# Mutating a minibinder against a DUF2147 protein

The target was a DUF2147 domain-containing protein from Bacteroidota. Its binding site consisted mainly of strands and adjoining loops, with aromatic side chains lying among charged and polar ones.

Target sequence: MKAVSILVLLLATFTLQAQDIFGKWKTIDDNTGKPRSVVEIYEKDGKAYGKILKLFREPGEDPDPICDECTDYRKNQRVIGMTIITDMVRDGDEWEDGEILDPENGKVYDCKLWVEDGKLKVRGYVAFFFRTQTWLPYTGE

Starting binder sequence: NIEEEIAEIIQIIIDFPEFEAFFPGNGGAGASEEEREEERREEEINLRRLYALLERLEELLEELAAQQ

The predicted pose of the binder on its target:
Amino acid sequence: MKAVSILVLLLATFTLQAQDIFGKWKTIDDNTGKPRSVVEIYEKDGKAYGKILKLFREPGEDPDPICDECTDYRKNQRVIGMTIITDMVRDGDEWEDGEILDPENGKVYDCKLWVEDGKLKVRGYVAFFFRTQTWLPYTGE
Amino acid sequence: NIEEEIAEIIQIIIDFPEFEAFFPGNGGAGASEEEREEERREEEINLRRLYALLERLEELLEELAAQQ
């Protein structure tokens, strides 16, 4: 009884932890270590997208900024509600071949996403240079 | 051709600082030891790639000069 029950529980928890980039994630300000934004990752037509739901603003910052430096359909649109991660394609345990926008300067970078230890890994590229950010689960509203 | 490759390399070098400003990694305030170590590994890889890119650029400039 005990050995079989423990094995079933371990297998169930093991399979439930894999490969879920979908949901709400909070991004971290490098300088303060505090949350900066909330991004929701969702699937549409077989691809993954990421939308800014919320910005954590400091006193004196614009509470409702626009992307005035964007050069595409996002130009002069509100950053809150903007889709900044686009066209991600699943490749095994990772999502790749998509892009991420920096709404402060309008620049777009190639992007890769995966989940590691319950955290979202977001890797950006310029050519073959790369850097990885870690976004944390967001359980608020 | 050589001139196109030189131009591509130069553009990468110009773009890199702005990319680093957007993607500084998780080595800042509040980062775990594990995250700091990951950032260091990525910085080392990127630095080695930058040196290789600069070496390639030097070779191409010499080849271009030799065609004159």

The 68-residue binder met this site with two helices and their connecting loop. Each round mutated the best design so far, called the template. All structures, and all gains, losses and ties in binding, were computed rather than measured.

## The connecting loop and its flanking helices

Round 1 evaluated F22R and F23D, and the result was a looser predicted binder than the template. At the end of helix 1, F22 had packed on target I100, L101, D102 and Y109, while loop residue F23 had covered target I100, V122 to G124, R131 and Q133. R22 only grazed the surface, and D23 made just a hydrogen bond to target Q133. Trading aromatic packing for charge probably caused the loss.

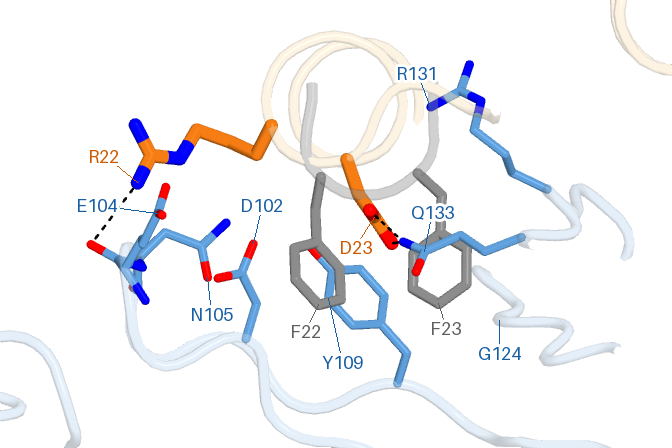
F22R and F23D near target D102, Y109, R131 and Q133, with old side chains gray, new ones orange and target residues blue. Throughout, dashed lines are the polar contacts of just the one model drawn; some don't hold up in repeat predictions, and the text doesn't count them.

In round 2, G25F with N46Q appeared to make little difference to predicted binding, and the template stayed. F25 found almost nothing to pack against. In helix 2, the longer amide of Q46 preserved the hydrogen bond to the backbone of target F130, which may explain the tolerance.

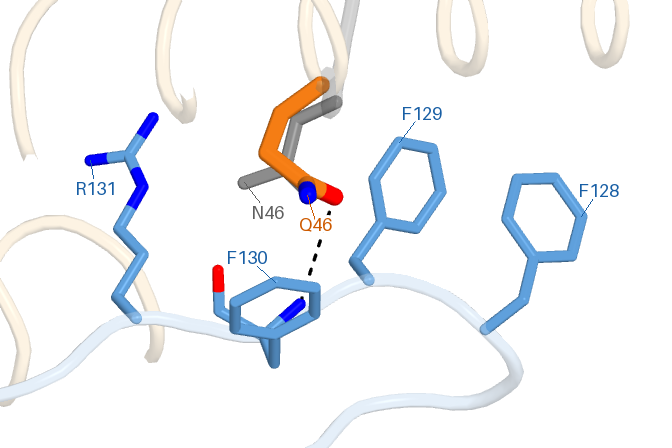
N46Q beside target F128, F129, F130 and R131.

When F23V and E43Q were introduced in round 3, predicted binding weakened. V23 scarcely reached target Q133, and Q43 in helix 2 gave up a salt bridge to target R131. Valine was hydrophobic but probably too small to replace the ring, although either mutation could have been responsible.

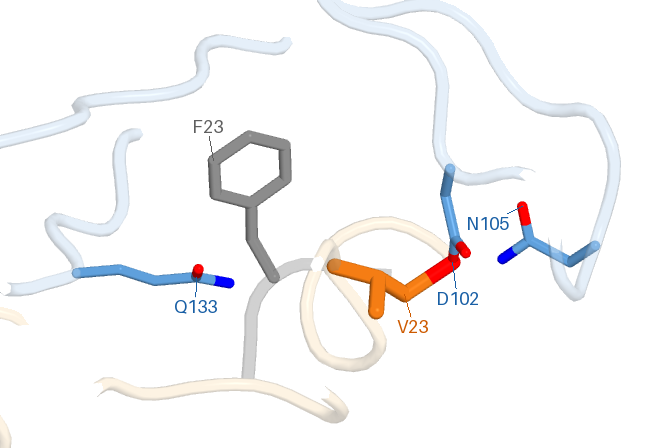
F23V near target D102, N105 and Q133, with the old binder laid onto the new pose.

The computed effect of P24Q and G30N in round 4 was positive, and both loop mutations entered the template. P24 had packed on target D30 and made a backbone hydrogen bond to target R131, whereas Q24 only brushed them. Binder N30 reached target L136, where glycine had made no steady contact. That contact or a change in loop shape may have outweighed the losses.

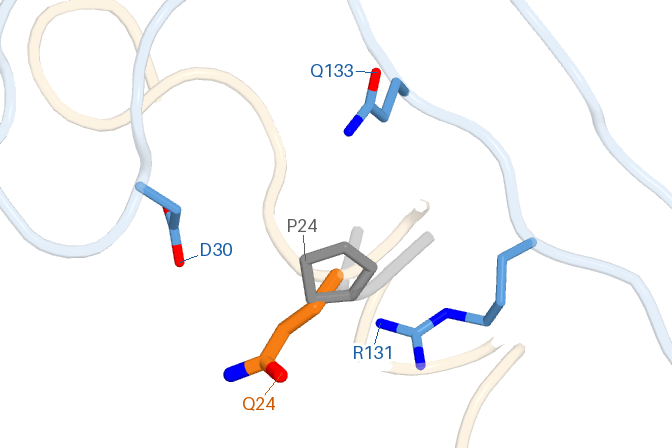
P24Q beside target D30, R131 and Q133.

## The charged rim and outlying positions

Round 5 marked I2L with E39D as affinity-enhancing in the prediction, and both were carried forward. Position 2 in helix 1 stayed clear of the target. In helix 2, the shorter D39 kept the salt bridge to target R131 but no longer lay close to target D30, plausibly relieving repulsion between the acids.

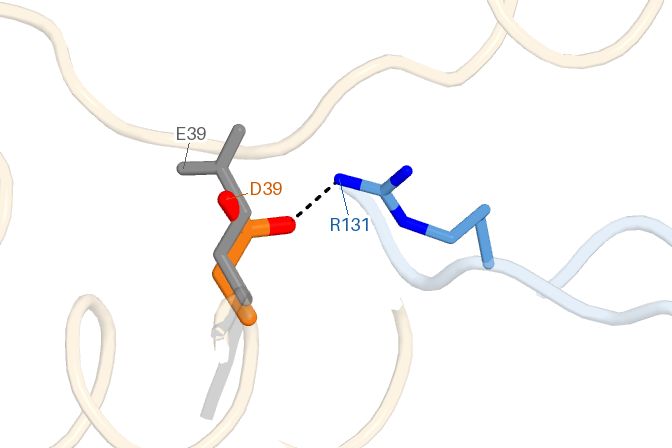
E39D beside target R131.

The R36K and E37A form of round 6 was predicted to perform on a par with the template and was set aside. Neither helix 2 position had a steady target contact before or after.

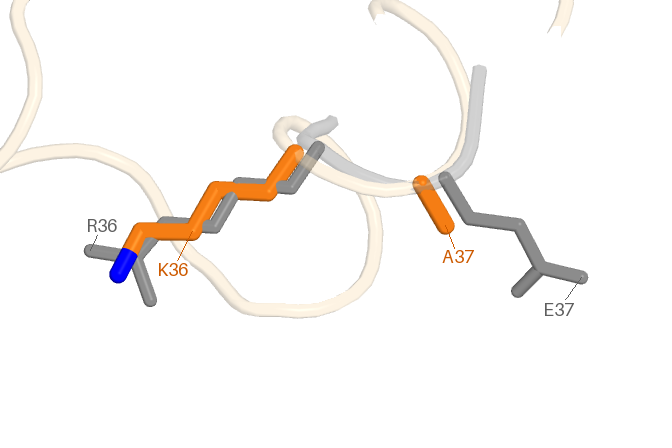
R36K and E37A, with no target residue close enough to be drawn.

Round 7 tested A29P with E55A, giving a binder modelled as about as tight as the template. P29 in the loop gained packing on target G33 without evident benefit, and position 55 in helix 2 remained outside the interface. The template stood.

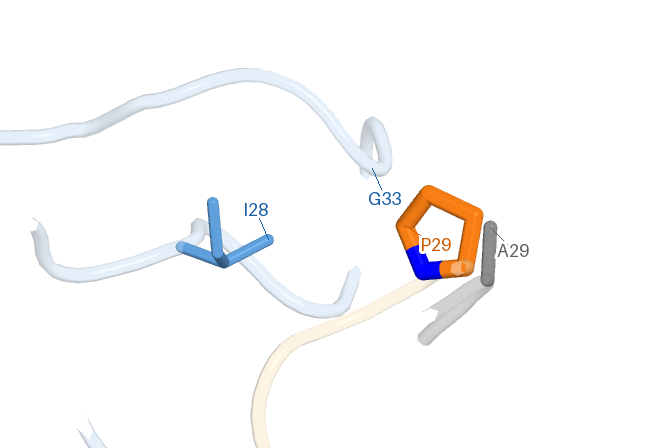
A29P near target I28 and G33.

In round 8, E18D with E35L looked inconsequential for predicted binding and was not kept. D18 in helix 1 retained the salt bridge to target K107. In helix 2, L35 exchanged salt bridges with target K119 and K121 for packing on target T134, possibly an even trade.

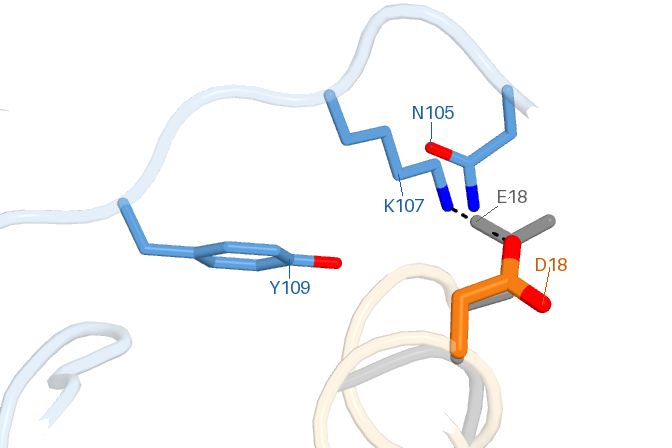
E18D near target N105, K107 and Y109.

## The helix faces and the loop between them

With F16W and L50Q introduced in round 9, modelled binding declined. Position 16 in helix 1 and position 50 in helix 2 both still packed on target F129, but binder F19 lost its contact with that ring. A bulkier indole or a polar amide may have disturbed this hydrophobic cluster.

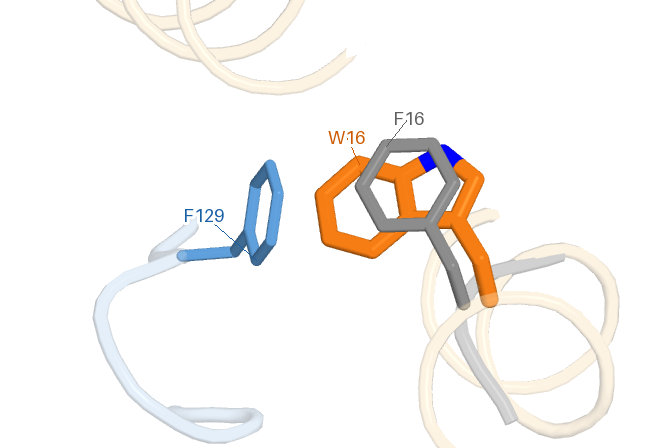
F16W beside target F129.

The predicted effect of F19Y and L50F in round 10 was negative. F19 in helix 1 had nestled among target Y109, G124 to V126 and F129 to R131, whereas Y19 retained only V126, F129 and R131 of that group. The added hydroxyl probably fitted poorly in this largely nonpolar space. F50 still packed on target F129, though its bulk could also have contributed.

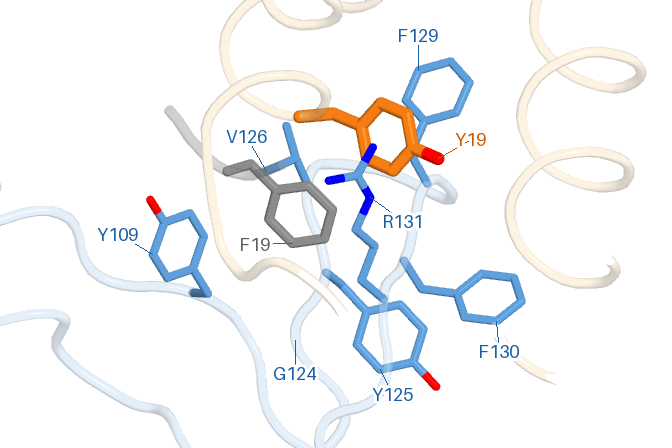
F19Y among target Y109, Y125, V126, F129, F130 and R131.

Round 11 classed D15W with G28H as neutral for predicted affinity, and neither was retained. W15 in helix 1 replaced a salt bridge to target K107 with packing on target K107, Y109 and V126. In the loop, H28 settled against target I28, D30 and G33. The extra packing may only have offset the lost charge pair.

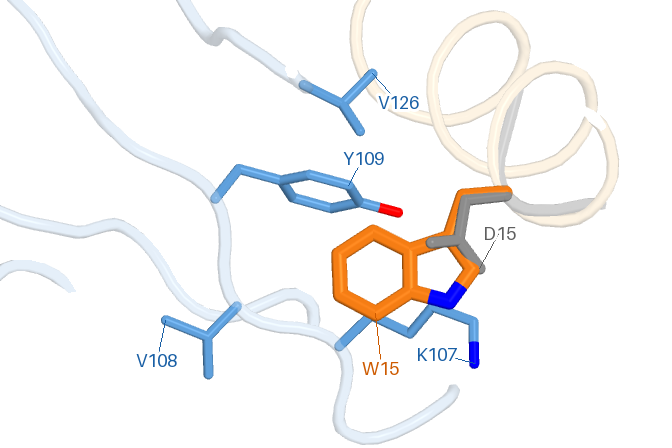
D15W near target K107, Y109 and V126.

In round 12, the G25K and L53K form was computed to perform worse than the template. K25 packed on target T132 and Q133 but brought positive charge near target K121, and binder N26 lost its hydrogen bonds to target T134. In helix 2, K53 kept leucine's contact with target F128 but lost target F129. Repulsion, loop disruption and reduced hydrophobic cover were all plausible causes.

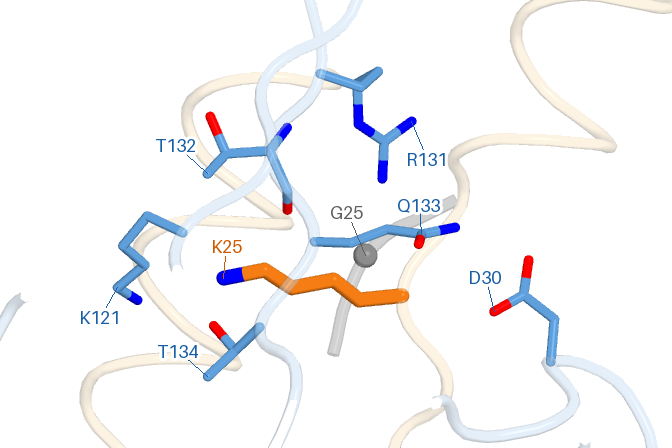
G25K near target K121, T132, Q133 and T134.

Round 13 evaluated F22L with A29P, and the result was a tighter predicted binder that became the template. L22 only skimmed the surface around target D102 and Y109, where F22 had packed, and P29 lay lightly against target D30 and N31. Binder Q24, however, gained hydrogen bonds to target D29 and the backbone of target D30, suggesting a better-seated loop. A29P had brought no gain alongside E55A, so the benefit may have required F22L or the combination.

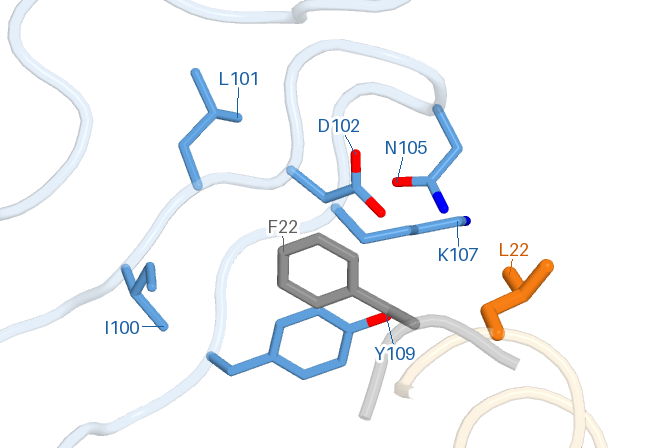
F22L near target I100, D102, N105, K107 and Y109.

## Along helix 2

In round 14, E33P with E43R amounted to little change in expected binding and was not adopted. Position 33 stayed off the target. R43 placed a like charge near target R131, while binder E20 and F23 gained backbone hydrogen bonds to that residue, perhaps compensating.

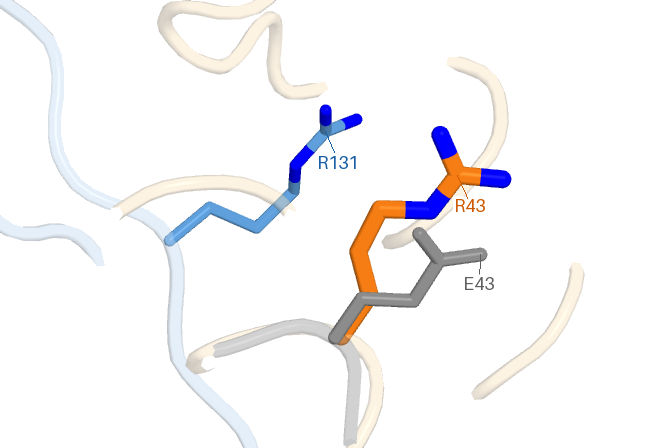
E43R beside target R131.

When E33P and E55A were introduced in round 15, predicted binding was essentially unchanged. Neither position engaged the target in either form, and the template was kept.

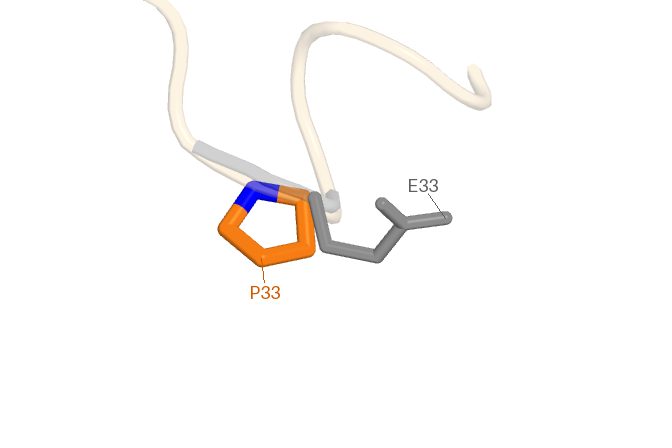
E33P, with no target residue near enough to be drawn.

The computed effect of I45T and N46R in round 16 was strongly negative. I45 had packed on target F130, and N46 had packed on target F129 while hydrogen bonding to the backbone of target F130. The mutant could not be placed reliably on the target, so its contacts were unknown. Threonine may have offered too little nonpolar surface, or arginine may not have fitted where an amide had.

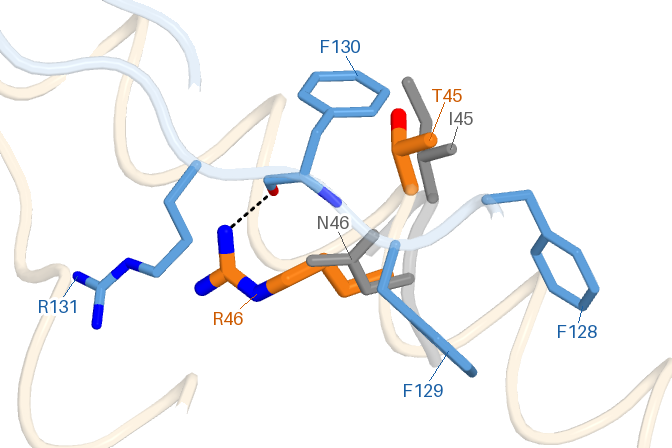
I45T and N46R with target F128, F129, F130 and R131.

## The interface as a whole

The best design was the round 13 template, which carried I2L, F22L, P24Q, A29P, G30N and E39D. It had a confidently modelled interface and was predicted to bind far better than the start.

Final binder sequence: NLEEEIAEIIQIIIDFPEFEALFQGNGGPNASEEEREEDRREEEINLRRLYALLERLEELLEELAAQQ

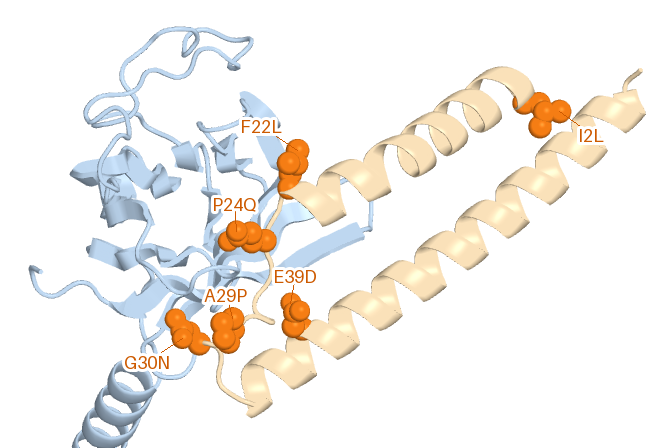
The final complex, with the target pale blue, the binder pale orange and side chains that differ from the start as orange spheres.

The predictions favored hydrophobic cover over target A127 to F130, supplied by binder I12, F16, I45, L50 and L53, with phenylalanines at binder positions 19 and 23 against the strands. They also favored an amide at binder position 46, bonded to the target backbone, while position 22 did not need a ring. Around this core, binder E18, D39 and E42 paired with target K107, R131 and R123, respectively, and binder Q24 hydrogen bonded to target D29 and D30.

Because mutations came in pairs, preferences at single positions remained inferences. With that limit, the predictions favored avoiding small or charged replacements for binder F23, a hydroxyl on binder F19, positive charge near target K121, and large increases in bulk or polarity around target F129 and F130.